# Fitting a minibinder to an acidic, aromatic surface on PM0505

A surface that mixes carboxylates with aromatic rings is an awkward thing to bind. The rings are easily buried, but the acids beside them give up their water reluctantly unless a hydrogen bond or an opposite charge replaces it. An 88-residue minibinder faced such a site on the UPF0275 protein PM0505 from Pasteurella multocida.

Target sequence: MKVLFSYGTYNNRPYKACGVYESDNRENDGVITDYLSTIPDSYADNGFKVLAAVKDPTITREWIDSQAFEALIEHDQIKVGFYLLDDMEEEDIPDDVDERDTDPRFIPRKEFAYLLEKWLDFYHRPITDMNYQEIIDTKDAY

Starting binder: GVNFKEIIENLDLEKALEVIKEFKEEKGIKDVFNISKLSEEDIQELSNFIAEKLGIPVFESFHAQKYFLKKVFFKLWKKIPLYRSLFQ

Predicted starting complex, target first:
Amino acid sequence: MKVLFSYGTYNNRPYKACGVYESDNRENDGVITDYLSTIPDSYADNGFKVLAAVKDPTITREWIDSQAFEALIEHDQIKVGFYLLDDMEEEDIPDDVDERDTDPRFIPRKEFAYLLEKWLDFYHRPITDMNYQEIIDTKDAY
Amino acid sequence: GVNFKEIIENLDLEKALEVIKEFKEEKGIKDVFNISKLSEEDIQELSNFIAEKLGIPVFESFHAQKYFLKKVFFKLWKKIPLYRSLFQ
């Protein structure tokens, strides 16, 4: 997929945005970019901890949730979703959960690591031009 | 049962944000919008506080309370970019 990094404004204050630019499966890829958008590093090193875990070949299974989305390292893929049911008992699942919130999305682990690294670099970069845009092709991870 | 879709579709987002900020101040929570850093007790209390202030029925289970909060935070994030600002 191709991902767009850009800036926006809210209450006269800039913010950094991550979204799908070009994709064969926008529903899948939109959940992945929403995960990235909700893993801010402004309060702590959480994004860099996630990146380190994704790059660590000894980690075969580990939860790497963002502020709003859930994600799971599963060998060579990352499973992403809003409300993943993995490791939940059936009795603990609320009755009226939207099925679309439970649908898992997938990205190759190598592509995810590349994309997350680029996002964290962009996120921490000083803003010098509010019209600047950067397009990341996850196929460049190879 | 509880109808999460109807509750979230009709949610007063500006009032919800004010209520969450009030809870943050009262509890002294540094990062109230990061659900992964909230304790189970804080999740339950915040869910109940929002429901009470907005006139929504209180959710009985922790998993329903957590799911509710996740939906509220994400809707706020989509409409009000709280965590995208450089000053946070």
């Amino acid at each position: 997929m191709k991902v767009l990094f850009s800036y926006g404004t809210y209450n006269n204050r800039p913010y950094k945005a991550c979204g799908v630019y070009e994709s064969d499966n926008r529903e899948n890829d939109g959940v992945i970019t929403d995960y990235l958008s909700t893993i801010p590093d402004s309060y702590a090193d959480n994004g860099f901890k996630v990146l380190a875990a994704v790059k660590d070949p000894t980690i075969t299974r580990e939860w790497i949730d963002s502020q709003a989305f859930e994600a799971l390292i599963e060998h060579d893929q990352i499973k992403v979703g809003f409300y993943l049911l993995d490791d939940m008992e059936e009795e603990d699942i609320p009755d009226d959960v939207d099925e679309r919130d439970t649908d898992p999305r997938f990205i190759p682990r190598k592509e995810f690591a590349y994309l997350l690294e680029k996002w964290l670099d962009f996120y921490h970069r000083p803003i010098t031009d509010m019209n600047y845009q950067e397009i990341i092709d996850t196929k460049d991870a190879y | 049962g509880v109808n999460f879709k109807e509750i979230i579709e009709n949610l007063d987002l500006e009032k919800a944000l004010e209520v969450i900020k009030e809870f943050k101040e009262e509890k002294g929570i540094k990062d109230v919008f990061n659900i992964s850093k909230l304790s189970e007790e804080d999740i339950q209390e915040l869910s109940n506080f929002i429901a009470e202030k907005l006139g929504i029925p209180v959710f009985e289970s922790f998993h329903a309370q957590k799911y509710f909060l996740k939906k509220v935070f994400f809707k706020l994030w989509k409409k009000i970019p709280l965590y995208r600002s450089l000053f946070q």

Every structure and outcome here came from comparing computed models, and none was measured. Each design was made from the incumbent, meaning the best design up to that point.

## W77F/L82N

The binder's Trp77 rested against target Ser37 and Thr38, while its Leu82 had no consistent partner. Predicted binding under W77F/L82N improved, and this design became the incumbent.

Phe77 kept the same neighbours with a smaller ring. Asn82 lay against target Tyr10 and hydrogen-bonded to the backbone of Tyr10 and Arg13, and binder Arg84 reached the backbone of target Pro40. The new amide bonds are a plausible explanation, although neither change was tested alone.

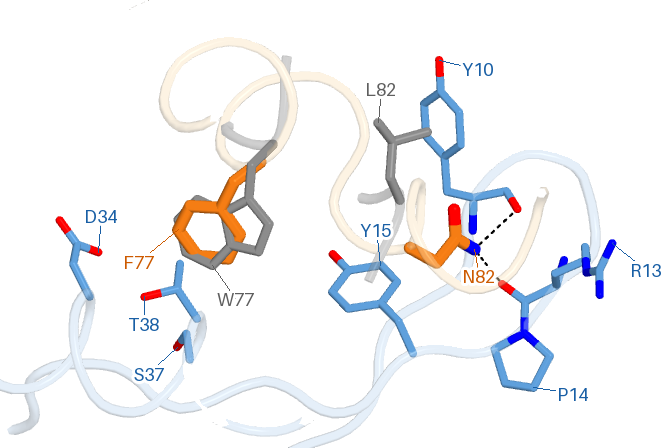
W77F/L82N, with old side chains in gray, new ones in orange, and target residues including Tyr10, Arg13, Ser37 and Thr38 in blue. Only one of the repeated predictions is pictured each time, with dashes for its possible hydrogen bonds; a bond that most other predictions lack is treated as absent in the text.

## I35V/S85D

Binder Ile35 grazed target Gln67, and binder Ser85 hydrogen-bonded through its backbone to target Arg13. The I35V/S85D variant was predicted to be inconsequential, so the incumbent stayed.

Val35 formed a backbone-to-backbone hydrogen bond with Gln67, while Asp85 kept the bond to Arg13 and settled against it. Contacts lost elsewhere may have offset these additions.

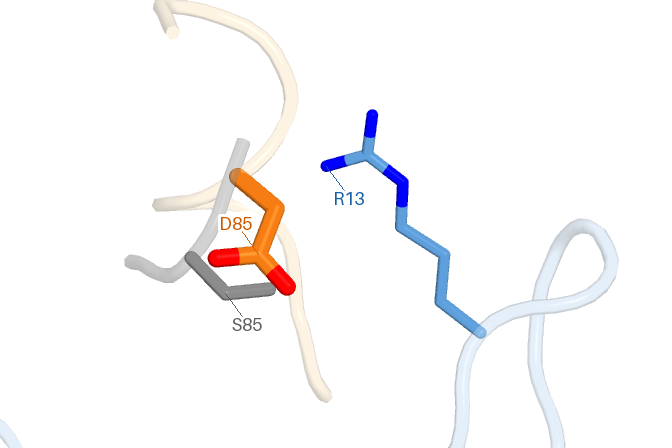
S85D beside target Arg13.

## I35N/Y67V

This design changed binder Ile35, at the edge of target Gln67, together with binder Tyr67. The tyrosine sat among target Phe82, Tyr83, Val97 and Asp101, hydrogen-bonding to Asp101 and the backbone of Asp98. Introduced into this binder, I35N/Y67V was a large setback for predicted binding and was dropped.

Asn35 bonded to the Gln67 backbone, but Val67 reached only Phe82. The binder shifted, and its N-terminal end let go of target Asp96. Valine's short, nonpolar side chain is the likelier cause, though Asn35 may have contributed.

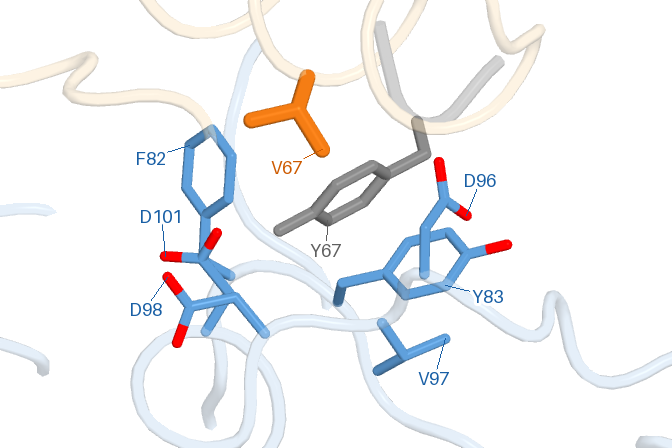
Y67V among target Phe82, Tyr83, Val97, Asp98 and Asp101.

## K70S

Binder Lys70 formed a salt bridge with target Glu70, hydrogen-bonded to the target backbone at Ala68 and Phe82, and lay along target Phe82 and Tyr83. The computed outcome of K70S was a large loss of binding, and the lysine stayed.

Ser70 retained only a contact with Phe82. Binder Lys66 picked up a salt bridge to Glu70 without rescuing the design, which suggests that charge alone was insufficient. Lysine's long hydrocarbon stem can cover aromatic rings while delivering its ammonium group to backbone carbonyls.

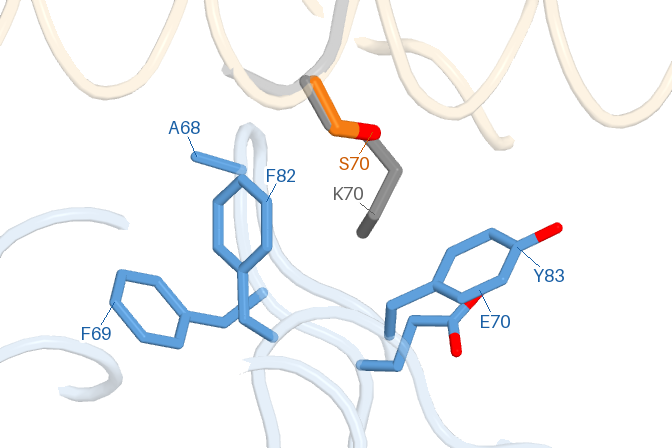
K70S with target Ala68, Glu70, Phe82 and Tyr83.

## F77E

Binder Phe77 leaned on Ser37 and Thr38 in a target helix. Modelled binding under F77E was preserved, and the incumbent kept its place.

Glu77 still touched Thr38 but lost Ser37. Since a carboxylate could stand in for a ring, this position probably depended little on aromatic packing.

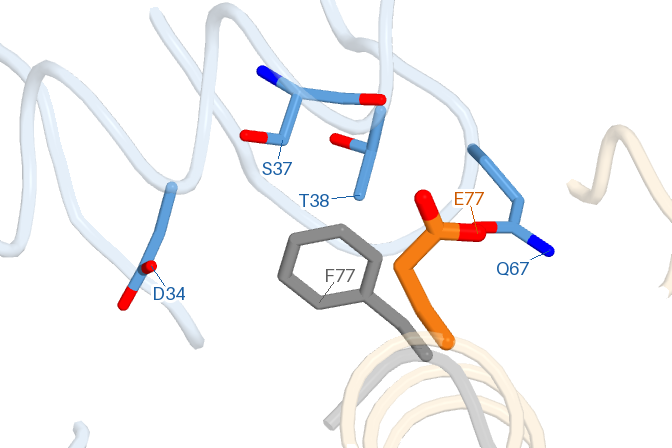
F77E near target Asp34, Ser37 and Thr38.

## H63Y/K70W

Binder His63 contacted target Met88, Asp92 and Pro94, while binder Lys70 tied together target Glu70 and the nearby backbone and rings. The predicted verdict on H63Y/K70W was strongly detrimental, and neither change was kept.

Tyr63 retained the histidine's neighbours and added a backbone hydrogen bond to target Tyr83. Trp70 still bonded to the target backbone at Ala68 and Phe82, but lost the salt bridge and the packing against Tyr83. Taken with K70S, this suggests that position 70 needed both reach and positive charge, although Tyr63 could share the blame.

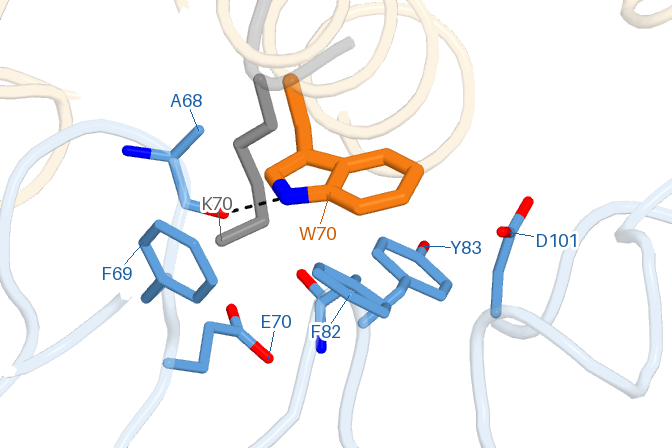
K70W with target Ala68, Glu70, Phe82, Tyr83 and Asp101.

## V2F

Val2, near the binder's N-terminus, made only glancing contact with target Asp96. Introducing V2F improved predicted binding and produced a new incumbent.

Phe2 was just as marginal a partner for Asp96. Elsewhere, binder Asn34 gained a hydrogen bond to the backbone of target Gln67, but the contacts do not clearly explain the gain.

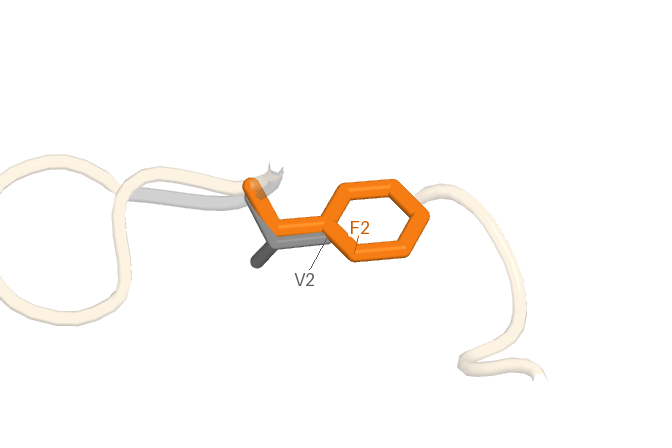
V2F, with no target residue close enough to be drawn.

## F33S/Y67L

Binder Phe33 skimmed target Gln67 and Ala68. Binder Tyr67 nestled against target Tyr83, Val97 and Asp101 and hydrogen-bonded to Asp98 and Asp101. The outcome of F33S/Y67L was a large loss of predicted binding, so the incumbent stood.

Ser33 remained peripheral. Leu67 touched target Phe82, Tyr83 and Val97 but could not make the tyrosine's hydrogen bonds. Both aliphatic replacements thus pointed to a need for the ring and its hydroxyl, with the caveat that each came with another change.

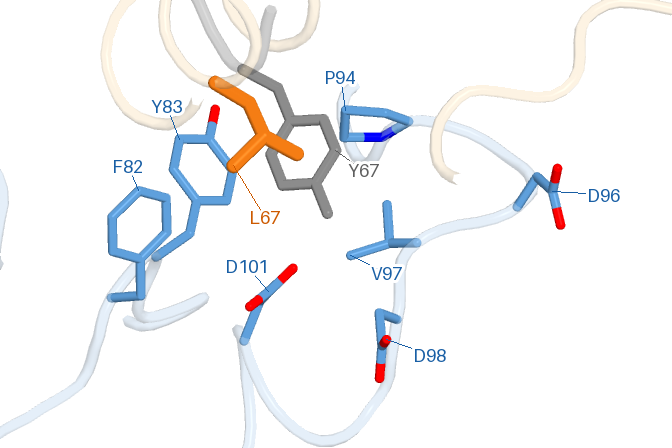
Y67L among target Phe82, Tyr83, Val97, Asp98 and Asp101.

## I35V/K79E

In this incumbent, binder Ile35 rested on target Ala68, and binder Lys79 brushed target Tyr10. Binding under I35V/K79E was predicted to be preserved, and the pair was not adopted.

Val35 traded Ala68 for a backbone hydrogen bond with target Gln67, while Glu79 stayed on the fringe of Tyr10. Neither side chain appeared to bear much of the interface.

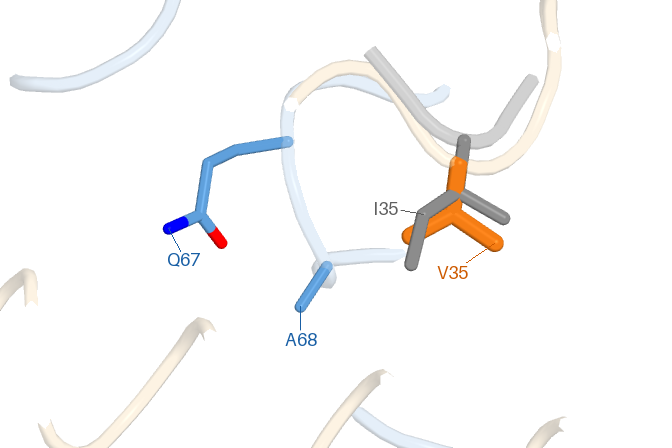
I35V beside target Gln67 and Ala68.

## R84K/S85D

Binder Arg84 lightly touched target Thr38 and Gln67, and binder Ser85 just reached target Arg13. The R84K/S85D variant was computed to be detrimental and was set aside.

Lys84 contacted target Asp41 and Gln67 and bonded to the Asp41 backbone, while the backbone of Asp85 bonded to Arg13. However, binder Lys70 lost its packing against target Ala68, and binder Phe77 lost target Ser37. The local gains may have cost a better fit elsewhere. S85D had appeared in a neutral pair, which casts some suspicion on R84K without isolating it.

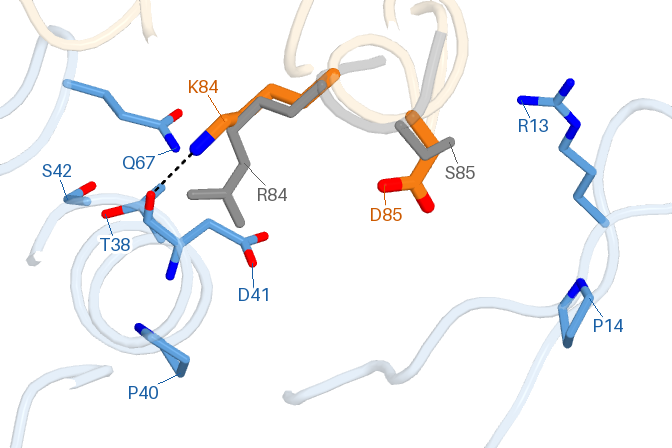
R84K/S85D with target Arg13, Thr38, Asp41 and Gln67.

## F73M

Binder Phe73 scarcely reached target Ala68. In this binder, F73M was a neutral change for modelled binding and was not carried forward.

Met73 made similarly faint contact. Binder Arg84 gained a salt bridge with target Asp41, while binder His63 lost target Met88. One large hydrophobic residue apparently served as well as the other.

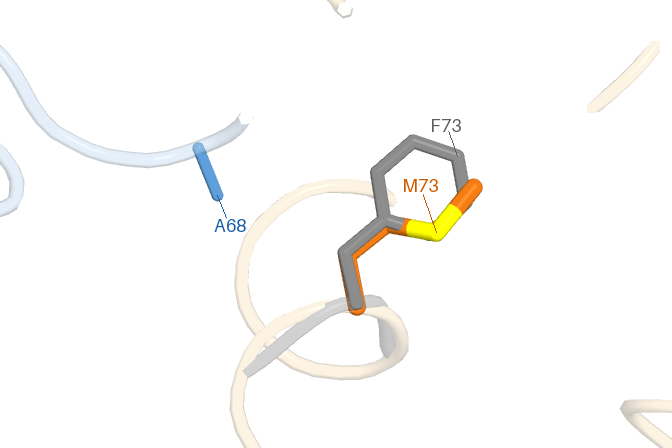
F73M beside target Ala68.

## F74T

Binder Phe74 sat against the rings of target Phe69 and Phe82. The predicted outcome of F74T was a probable loss of binding, and the phenylalanine was retained.

Thr74 kept Phe82 but lost Phe69, as did binder Phe77. If the decline was real, a small polar side chain probably left this aromatic cluster poorly filled.

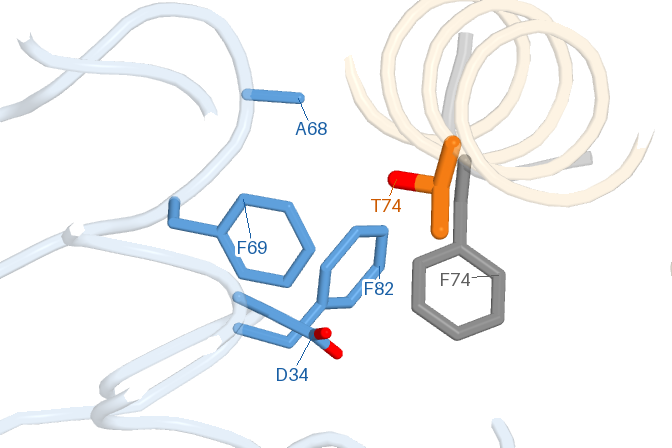
F74T with target Asp34, Ala68, Phe69 and Phe82.

## E26K/K79E

Binder Glu26 had no lasting contact with the target, and binder Lys79 only grazed target Tyr10. Predicted binding under E26K/K79E improved slightly, making this the incumbent.

Lys26 remained out of contact and Glu79 remained marginal, so the contacts offer no explanation. The swap conserved net charge, and redistributing that charge might have helped indirectly.

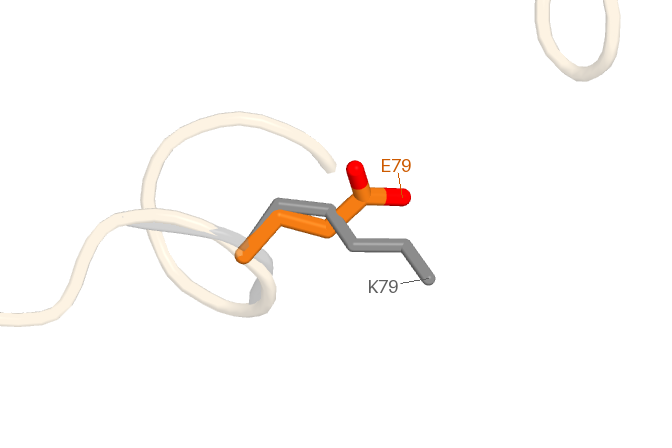
K79E, with no target residue near enough to be shown.

## Y83F

The binder's own Tyr83 hydrogen-bonded to target Gln67. The computed verdict on Y83F was inconsequential, leaving the incumbent in place.

Without the hydroxyl, binder Phe83 had no consistent partner. Binder Asp31 and Asn34 formed hydrogen bonds to Gln67 instead, which may have compensated.

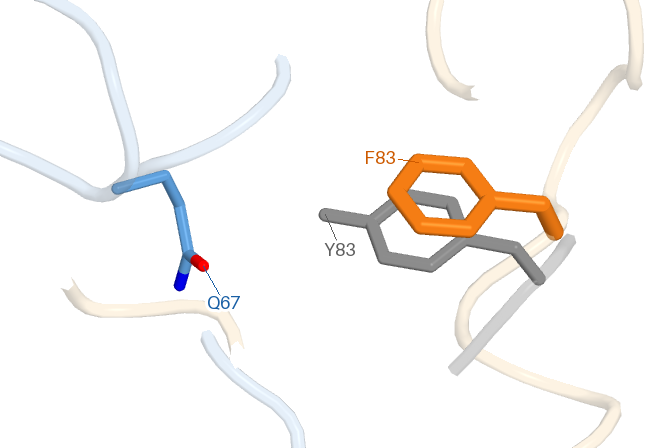
Y83F near target Gln67.

## What the target wants from a binder

The best design combined V2F/E26K/W77F/K79E/L82N. It was predicted to bind far better than the starting design, with a confidently modelled interface.

Final binder: GFNFKEIIENLDLEKALEVIKEFKEKKGIKDVFNISKLSEEDIQELSNFIAEKLGIPVFESFHAQKYFLKKVFFKLFKEIPNYRSLFQ

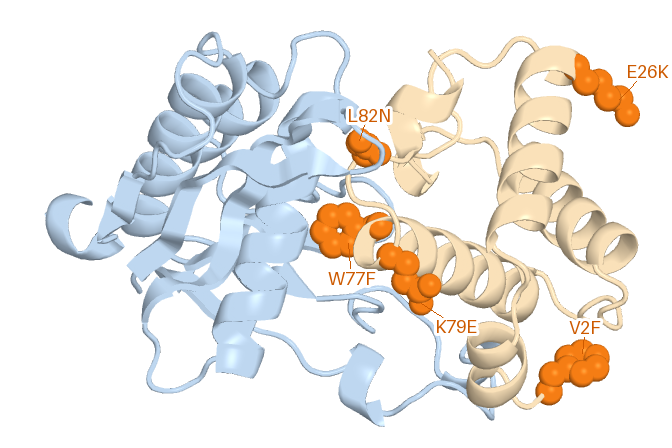
The final complex, with the target in pale blue, the binder in pale orange and the side chains that differ from the start as orange spheres.

The predictions favor an interface carried by the binder's fourth helix, with side chains that answer rings and acids together. At binder position 70 they favor lysine, which covered target Phe82 and Tyr83 while reaching Glu70 and the backbone. At position 67 they favor tyrosine, whose ring was tucked against the target and whose hydroxyl could meet Asp101 and the Asp98 backbone. Position 74 probably needs a large hydrophobic group such as phenylalanine against target Phe69 and Phe82.

Around that core, the models favor binder Asn82, which bonded to the backbone of target Tyr10, in combination with Phe77. They also favor Phe2 and, slightly, Lys26 with Glu79, for reasons the contacts left unclear. Binder positions 35, 73 and 83 tolerated conservative changes, and position 77 even accepted an acid.

The predictions argue against a short or uncharged residue at binder position 70, aliphatic replacements at 67, the R84K/S85D pair and probably a small polar residue at 74. New contacts at the rim did not make up for lost chemistry in the core.